# Reading an antibody interface with FAD-binding protein C1783.01

The target is the uncharacterized FAD-binding protein C1783.01 of Schizosaccharomyces pombe, possibly just one domain of it.

Target sequence: YGIFAAPILDVRVLTNPGAVKRTYNLCLDISKYPLLEGKDWKIGGSFGIMPPNSDAEVLHLAHLLKIPQHELYVTKVLRTNGGRWPTIWGEDKPRCLYTSLYHIFKWCSDFISKPPTKSLIRLLAEHTLNPVEKSVLLALSDFRQDESYCRICTQSCVTLPDILEAFPSCHPPVDHLISALPQLMPRWYSISNDPSLANKRLEMAFTVQEYHSPNGQSRTGICTGFLEDLALAFLKARHDGSLANKKFTVPMFRGVQQNPFAK

Starting antibody Fv: VH: EVQLVQSGAEVKKPGESLRISCKGSGYTFTEYYMHWVRQAPGQGLEWMGGISPNSGGTGYNQKFKGRVTISADKSISTAYLQWSSLKASDTAMYYCARSYDLGYEQNWFDPWGQGTLVTVSS VL: AIQLTQSPSSLSASVGDRVTITCSATQSLSYMHWYLQKPGQSPQLLIYLGSDRASGVPDRFSGSGSGTDFTLKISRVEAEDVGVYYCMQSLRYPWTFGQGTKVEIK

Here is the predicted structure of the unmutated complex.
């Protein structure tokens, strides 16, 4: 399935004054979405968004991994052995990929939304020079007990960049790291209108998911943070009168819809 | 010519009720948020709360929650600030102010009303 | 709530002086908004979104800063610039203002 770059037609702020959470409505142009076998969009159906990591997060990770900025954008050839890396889910054929580390970290690797696995932490421990740092990472990756892992990694919302900052002697090989990172997965949203009645316009609402890092810094979920950044830029451009000079798109695809009356 | 015109000054006694108004003109009232800002004599500015005139949704600074009610009548493009029981400490200048709600952190007040002086004394 | 602290609390300037007002926040912000309240008047917008001037505001006013430290500058003060200057944040409710900086013109 291809990813469609849906233009944003309109943004509405749904957040009331004094609200703790932020909510927006997006109106997307799906008039050019490739239709398969005459299937139409349905109200209450779902669609997927493929959120990228922010450039700031990608550049920060590259800095922590000691990747020179010019090497980040160099095209490389990656061979897969029928695995999914770097892939959109569902691909199982061996192939050569022509891509960059930037593209992999931007679109393919989930290094923010989930804590590192014990397997990934073990890889980090194996490439950590300071013995004290190494012993801590080995303890976190110990499969015989979960208490330290759950307390530190899962409950505190620790990410790979957080670990790399806390363990400066950790220098994993990048290709091993890419193989160990989970893939970015789509986030699913409900269609709030009937696009067949609205000239192929899709409306959706989202609430920004906020978290706090172990040092108290505010963080957003990858997809809702990405959508908010687009929404804010769109609203500012409309206010400034510069909207016609800019393009705002959401990478999306049509989901499988359940119709209980069709059965 | 966006304008916010507030009701006139009020002199009240403690325990009395009061509703002051702010009428917007020169713009589509339901497309913007309306806020109330308090300035006690010789003091700075303090956000009290606001309303979405389109939805009727309100929010309050916790300092004023339960002390005031914010409402709007979109048919006459007017927002209201109301007390059920005034205190001497409510003596202040009250401004309405419109905000552009352009999302997170992209909000400011423009324009402001001329202010309504409320004096509460025995 | 996010507290904003302005410095100085007051100042006296001669026409033509350069004036600098700072605003420090207890949390990191992307944008600061600035208002002027002239004597006997309601506040009026000077600077929004950190550095954008409101309509009709002369170019001698400029805003800058990021993170926790923000600055309003008047390159050449004029007699009409007298009043109290306030910074404001709209990152988190309740929205808050600085305590004000009173500017007097000799």
């Amino acid at each position: 399935y291809g990813i469609f770059a849906a233009p944003i037609l309109d943004v509405r702020v749904l957040t009331n004054p004094g609200a703790v959470k932020r909510t927006y409505n997006l109106c997307l142009d799906i008039s050019k979405y490739p239709l398969l076998e005459g299937k139409d969009w349905k109200i209450g159906g779902s669609f997927g968004i493929m959120p990228p990591n922010s450039d700031a997060e990608v550049l920060h990770l590259a800095h922590l991994l000691k990747i020179p900025q010019h090497e980040l954008y160099v095209t490389k050839v990656l061979r897969t052995n029928g695995g999914r890396w770097p892939t959109i889910w569902g691909e199982d054929k061996p192939r050569c990929l022509y891509t960059s580390l930037y593209h992999i970290f931007k679109w393919c690797s989930d290094f923010i939304s989930k804590p590192p696995t014990k397997s990934l932490i073990r890889l980090l421990a194996e490439h950590t020079l300071n013995p004290v740092e190494k012993s801590v990472l080995l303890a976190l990756s110990d499969f015989r007990q979960d208490e330290s892992y759950c307390r530190i990694c899962t409950q505190s919302c620790v990410t790979l960049p957080d670990i790399l900052e806390a363990f400066p002697s950790c220098h994993p090989p990048v290709d091993h790291l890419i193989s160990a990172l989970p893939q970015l997965m789509p986030r699913w949203y409900s269609i709030s209108n009937d696009p067949s009645l609205a000239n192929k316009r899709l409306e959706m609402a989202f609430t920004v998911q906020e978290y706090h890092s172990p040092n108290g810094q505010s963080r957003t979920g990858i997809c809702t943070g990405f959508l908010e950044d687009l929404a804010l830029a769109f609203l500012k451009a409309r206010h400034d009168g510069s909207l016609a000079n800019k393009k705002f798109t959401v990478p999306m695809f049509r989901g499988v819809q359940q119709n209980p009356f069709a059965k | 010519e966006v304008q916010l015109v507030q009701s006139g000054a009020e002199v009240k006694k403690p325990g009395e009720s009061l509703r002051i108004s702010c009428k917007g003109s020169g713009y589509t009232f339901t497309e913007y948020y309306m806020h109330w800002v308090r300035q006690a004599p010789g003091q700075g500015l303090e956000w009290m709360g606001g309303i979405s005139p389109n939805s009727g949704g309100t929010g309050y600074n916790q300092k004023f929650k339960g002390r005031v009610t914010i409402s709007a009548d979109k048919s006459i493009s007017t927002a209201y600030l109301q007390w059920s029981s005034l205190k001497a400490s409510d003596t202040a200048m009250y401004y309405c102010a419109r905000s552009y709600d352009l999302g997170y952190e992209q909000n400011w007040f423009d324009p402001w009303g001329q202010g309504t002086l409320v004096t509460v004394s025995s | 709530a996010i507290q904003l602290t302005q410095s100085p609390s007051s100042l006296s300037a001669s026409v033509g002086d350069r004036v600098t007002i700072t605003c420090s926040a207890t949390q990191s912000l992307s944008y600061m908004h600035w208002y002027l309240q002239k004597p006997g008047q309601s506040p009026q917008l000077l600077i929004y979104l950190g550095s954008d001037r409101a309509s009709g505001v002369p170019d001698r006013f400029s805003g800058s800063g990021s993170g926790t430290d923000f600055t309003l500058k008047i390159s050449r003060v004029e007699a009409e610039d007298v009043g109290v200057y306030y910074c404001m944040q709209s990152l988190r409710y309740p929205w808050t203002f600085g305590q004000g900086t009173k500017v007097e013109i000799k």

The site on the target includes a loop from Thr15 to Arg22, strand residues Val13, Tyr24, Glu210 and Ser218, and a helical face bearing Glu228, Leu232, Leu235, Lys236 and His239. Numbering runs sequentially along each chain rather than following an antibody scheme. All structures and binding effects here come from computation, not experiment. Each trial mutates the incumbent, the best design so far.

## The heavy-chain loops and their neighbors

Q: Trial 1 combines heavy-chain G50M/Y104W/Q106L with light-chain Y48Q. Heavy-chain Tyr104 lies against target Arg22, Glu228 and Leu232, while heavy-chain Gln106 hydrogen-bonds to the backbone of that leucine. The other two positions only graze the target. Is this a predicted improvement or a regression?

A: A large regression, and the starting design stays. The variant cannot be placed reliably, so its contacts are unknown. Leucine cannot make glutamine's side-chain hydrogen bond, which may contribute.

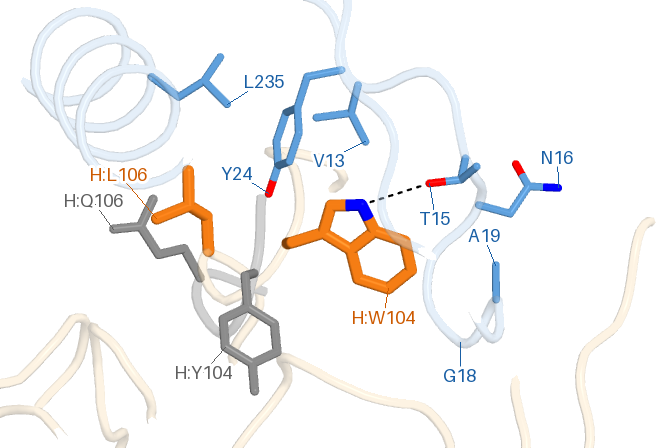
Heavy-chain Y104W/Q106L, with old side chains gray, new ones orange, and target residues including Val13, Tyr24 and Leu235 blue. Each close-up shows one of several predicted models, with close polar atoms joined by dashes; a bond that most other predictions lack is treated as absent in the text.

Q: Trial 2 makes heavy-chain G50W/I51M/Y104R/W108N. The first two positions skim target Pro17, heavy-chain Tyr104 bridges the target's loop and helix, and heavy-chain Trp108 rests on target His239. True or false: variant and incumbent are predicted to bind about equally?

A: False; predicted binding is far worse, with no dependable pose. Crowding at position 50 or lost aromatic packing could be responsible, but the mutations cannot be separated.

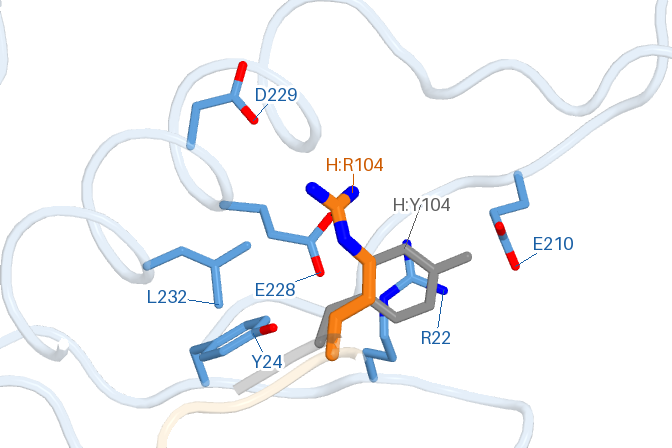
Heavy-chain Y104R with target Arg22, Tyr24, Glu228 and Leu232.

Q: Trial 3 brings heavy-chain Y100H/L102M and light-chain L91Y. Both original heavy-chain residues lean on target His239, and the leucine also meets target Leu235. Light-chain Leu91 has no lasting contact. What is the likely effect?

A: Likely no real change, so the incumbent stays. Heavy-chain Met102 keeps leucine's partners and adds target Lys236, while heavy-chain His100 only brushes target His239. Light-chain Tyr91 grazes target Ser218. Small gains and losses may cancel.

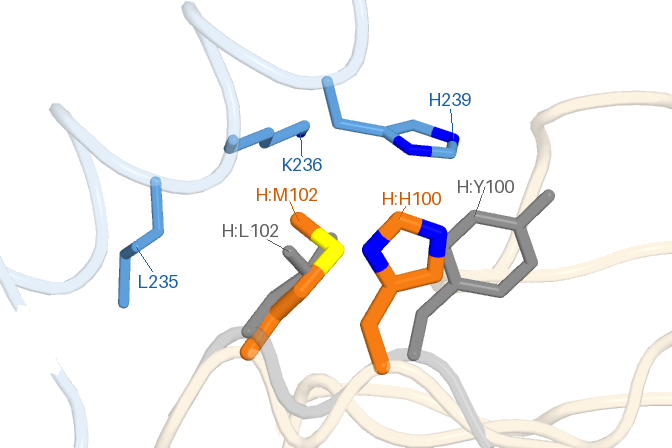
Heavy-chain Y100H/L102M with target Leu235, Lys236 and His239.

Q: Trial 4 joins heavy-chain Y100H/N107S to light-chain S90H/L91Y. Of the old residues, only heavy-chain Tyr100 steadily touches the target, at His239. For predicted binding, is this an upgrade or a downgrade?

A: An upgrade, and all four mutations carry forward. None of the new residues holds a steady contact. Elsewhere, heavy-chain His35 gains packing against target Pro17, while heavy-chain Asp101 loses its packing against target Val13. The benefit may be indirect, perhaps through loop shape.

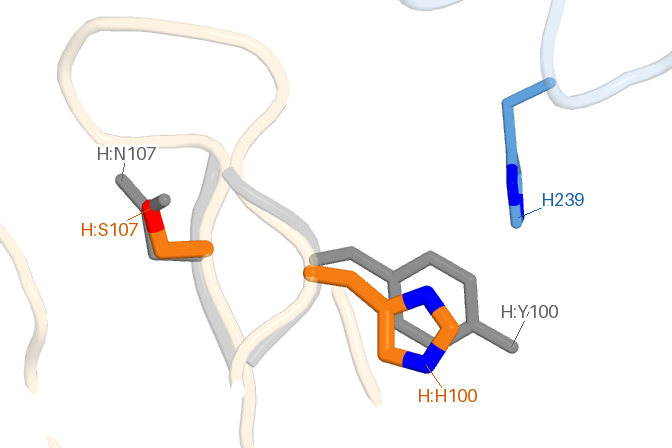
Heavy-chain Y100H/N107S with target His239.

Q: Trial 5 makes heavy-chain I51Y/L102W. The isoleucine just reaches target Pro17, and the leucine nestles against target Leu235 and His239. Is predicted binding worse or better?

A: Far worse, and no trustworthy pose emerges. Both replacements are bulky aromatics, so either may overfill the available space.

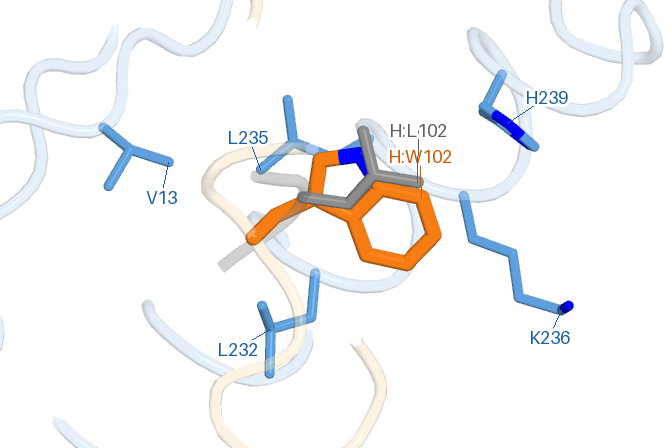
Heavy-chain L102W with target Val13, Leu232, Leu235, Lys236 and His239.

## CDR-H3, CDR-L3 and the charged patch

Q: Trial 6 pairs heavy-chain Y104R/S107N with light-chain R92Q. Heavy-chain Tyr104 covers target Arg22, Glu228 and Leu232, while heavy-chain Ser107 has no steady partner. Light-chain Arg92 forms a salt bridge with target Glu210, close to the like-charged target Arg22. Should we expect an improvement or a regression in binding?

A: A large predicted regression. The pose is too uncertain for contacts to explain it.

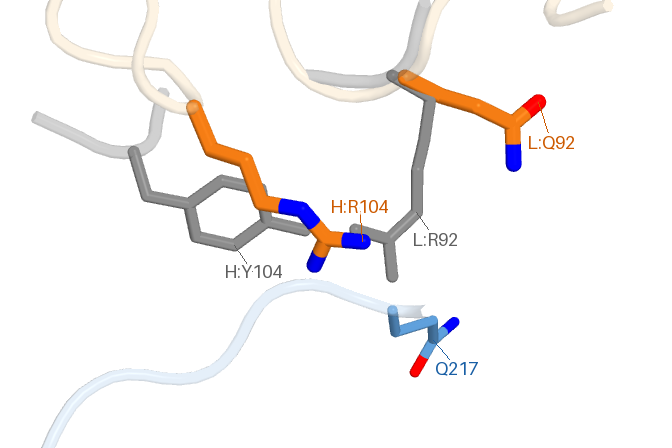
Heavy-chain Y104R and light-chain R92Q with target Gln217, the old binder overlaid on the new pose.

Q: Trial 7 makes heavy-chain Y104R and light-chain R92Y, replacing the tyrosine beside target Glu228 and the arginine paired with target Glu210. True or false: modelled binding stays about equal?

A: False; it is far worse. Heavy-chain Arg104 forms a salt bridge with target Glu228 but sits near the positive target Arg22. Light-chain Tyr92 finds no steady partner, although light-chain Tyr93 gains a hydrogen bond to the backbone of target Gly18. Losing the Glu210 pairing may matter in this background, but neither mutation is tested alone.

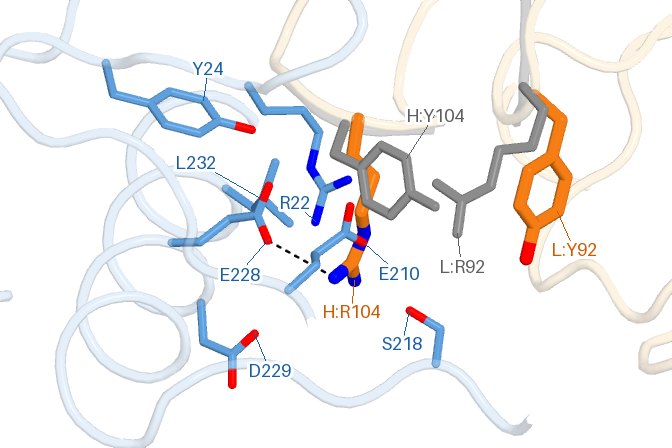
Heavy-chain Y104R and light-chain R92Y with target Arg22, Glu210 and Glu228.

Q: Trial 8 combines heavy-chain Y104R with light-chain Q27R/H90S. The tyrosine contacts target Arg22, Glu228 and Leu232, whereas neither light-chain residue has a stable contact. What is the likely effect?

A: Likely a slight gain in binding, and this becomes the incumbent. Heavy-chain Arg104 retains the packing and a backbone hydrogen bond to target Tyr24, and adds the Glu228 salt bridge. Light-chain Arg27 brushes target Ser218, and light-chain Ser90 has no steady contact. Arginine's long stem and charged tip plausibly suit this spot, but its earlier losses suggest that the accompanying residues matter.

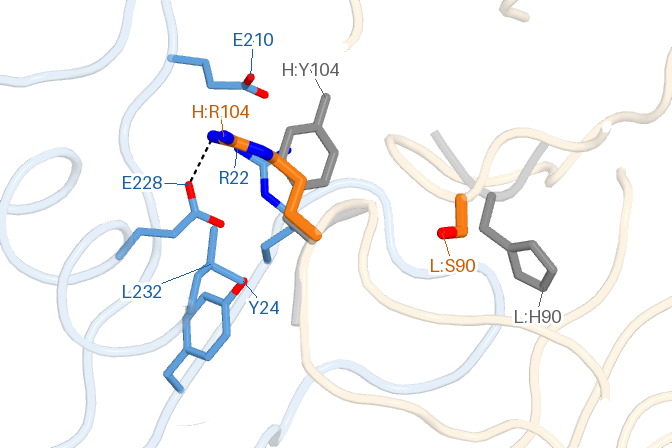
Heavy-chain Y104R and light-chain H90S with target Arg22, Tyr24, Glu228 and Leu232.

Q: Trial 9 makes heavy-chain S107N and light-chain S28Y/R92Q. Neither serine engages the target steadily, while the arginine pairs with target Glu210. Is this a predicted upgrade or a downgrade?

A: Neither; it is a sideways move and is not kept. None of the new residues makes a lasting contact, so the Glu210 salt bridge appears dispensable in this incumbent.

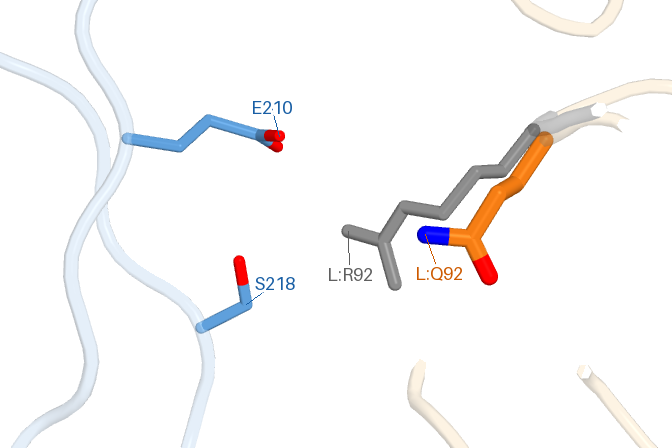
Light-chain R92Q with target Glu210 and Ser218.

Q: Trial 10 combines heavy-chain L102F/G103V with light-chain R92K. The leucine rests on target Leu235 and His239, the glycine skims target Val13, Tyr24, Leu232 and Leu235, and the arginine pairs with target Glu210. Is computed binding worse or better?

A: Far worse, with no reliable placement. Lysine preserves the charge, so suspicion falls on the added bulk in CDR-H3, where glycine may allow a close approach that branched valine prevents.

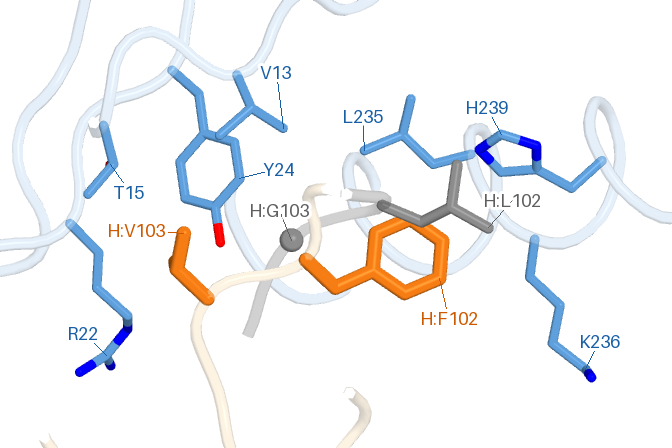
Heavy-chain L102F/G103V with target Val13, Tyr24, Leu235 and His239.

Q: Trial 11 makes heavy-chain S107N and light-chain R92Y, replacing an unengaged serine and the partner of target Glu210. In predicted binding, is this an improvement or a regression?

A: Neither; it performs on par, and the incumbent stays. Heavy-chain Asn107 has no steady contact. Light-chain Tyr92 lies against target Glu210 and hydrogen-bonds to it, perhaps standing in for the salt bridge.

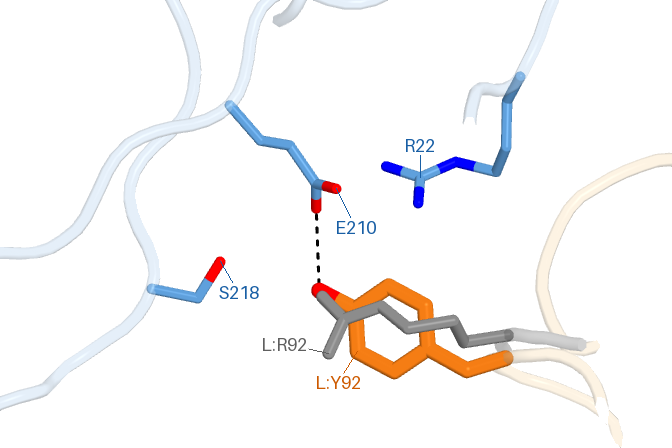
Light-chain R92Y with target Arg22, Glu210 and Ser218.

## Around target Val13 and Pro17

Q: Trial 12 joins heavy-chain S52N/S107N to light-chain R92Q. Heavy-chain Ser52 lightly touches target Asn16 and Pro17, heavy-chain Ser107 lacks a partner, and the arginine pairs with target Glu210. True or false: predicted binding matches the incumbent's?

A: False; it is far worse, and the pose is uncertain. The other two mutations are tolerated in trial 9, which points toward S52N. Asparagine may be too large beside the target loop.

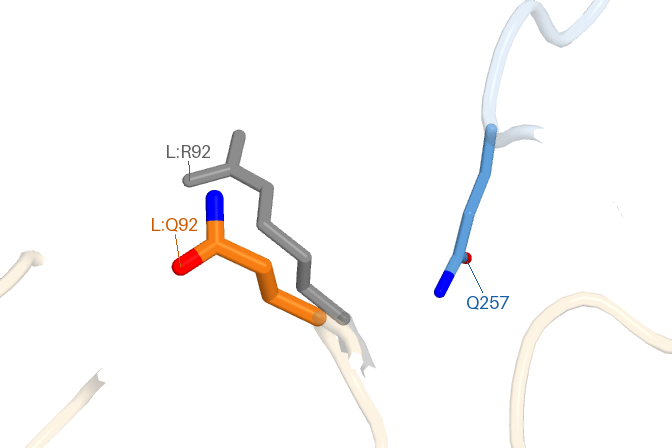
Light-chain R92Q with target Gln257, the old binder overlaid on the new pose.

Q: Trial 13 makes heavy-chain D101Q/S107N and light-chain R92Q. The aspartate only grazes target Val13, the serine has no steady contact, and the arginine bridges to target Glu210. What is the likely effect?

A: Likely a slight gain in binding, and all three mutations are kept. Heavy-chain Gln101 settles against target Val13, while the other two new residues make no lasting contact. Comparison with trial 9 suggests, without isolating it, that a longer, neutral side chain suits the nonpolar valine better than aspartate does.

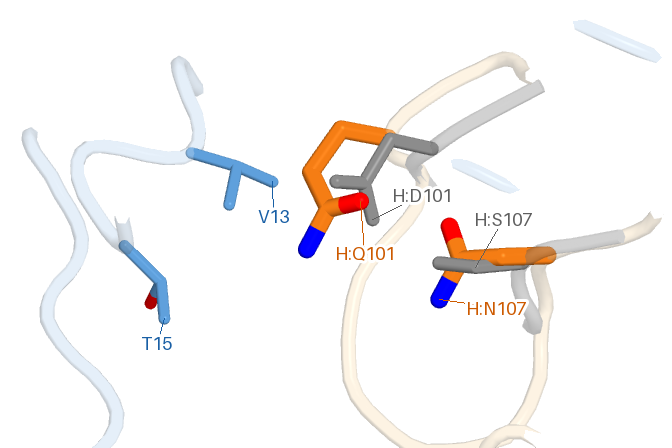
Heavy-chain D101Q/S107N with target Val13 and Thr15.

Q: Trial 14 combines heavy-chain Q101N with light-chain R27Q/L49F. The glutamine rests on target Val13, the arginine brushes target Ser218, and the leucine lies against target Lys236. Is this an expected upgrade or a downgrade?

A: Neither; predicted binding is about the same, and the incumbent stays. Each replacement preserves its predecessor's contact, which suggests some latitude at these positions.

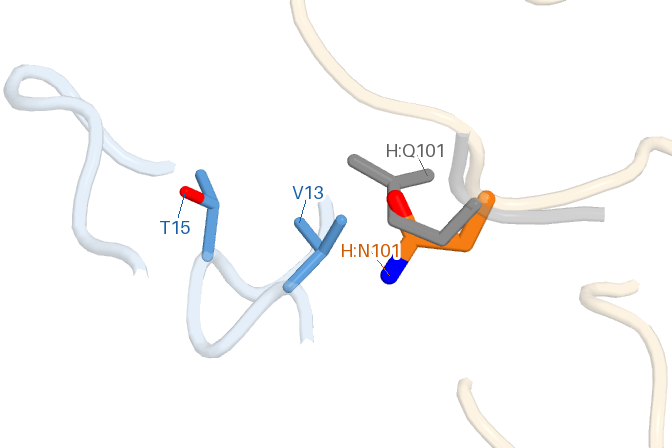
Heavy-chain Q101N with target Val13 and Thr15.

## The whole interface

The best design comes from trial 13 and carries heavy-chain Y100H/D101Q/Y104R and light-chain Q27R/L91Y/R92Q. It is predicted to bind far better than the start, with moderate confidence in the modelled interface.

Final sequence: VH: EVQLVQSGAEVKKPGESLRISCKGSGYTFTEYYMHWVRQAPGQGLEWMGGISPNSGGTGYNQKFKGRVTISADKSISTAYLQWSSLKASDTAMYYCARSHQLGREQNWFDPWGQGTLVTVSS VL: AIQLTQSPSSLSASVGDRVTITCSATRSLSYMHWYLQKPGQSPQLLIYLGSDRASGVPDRFSGSGSGTDFTLKISRVEAEDVGVYYCMQSYQYPWTFGQGTKVEIK

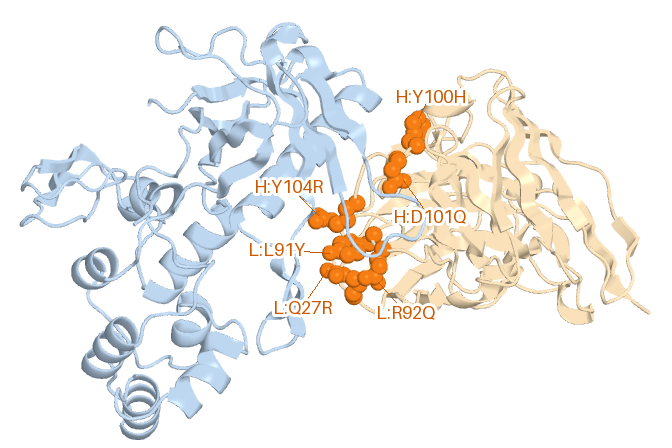
The final complex, with the target pale blue, the binder pale orange, and side chains that differ from the start as orange spheres.

The predictions favor an interface carried by CDR-H3. On the heavy chain, this means a neutral amide at 101 against target Val13, a leucine-sized hydrophobic residue at 102 against target Leu235, and Arg104 reaching target Glu228. Heavy-chain Gln106 hydrogen-bonds to the backbone of target Leu232, and the rings of heavy-chain His100 and Trp108 meet target His239. Heavy-chain Tyr33 and light-chain Tyr93 provide aromatic packing for target Pro17, which also shares a backbone hydrogen bond with heavy-chain Gly59. Light-chain position 49 accepts leucine or phenylalanine against target Lys236.

The predictions disfavor enlarging heavy-chain positions 50 to 52 or 103, or placing an aromatic at 102, although each warning comes from combined mutations. Charge changes appear to depend on context: alongside heavy-chain Arg104, replacing light-chain Arg92 fares badly with light-chain Gln27 and His90, yet can be tolerated with light-chain Arg27 and Ser90.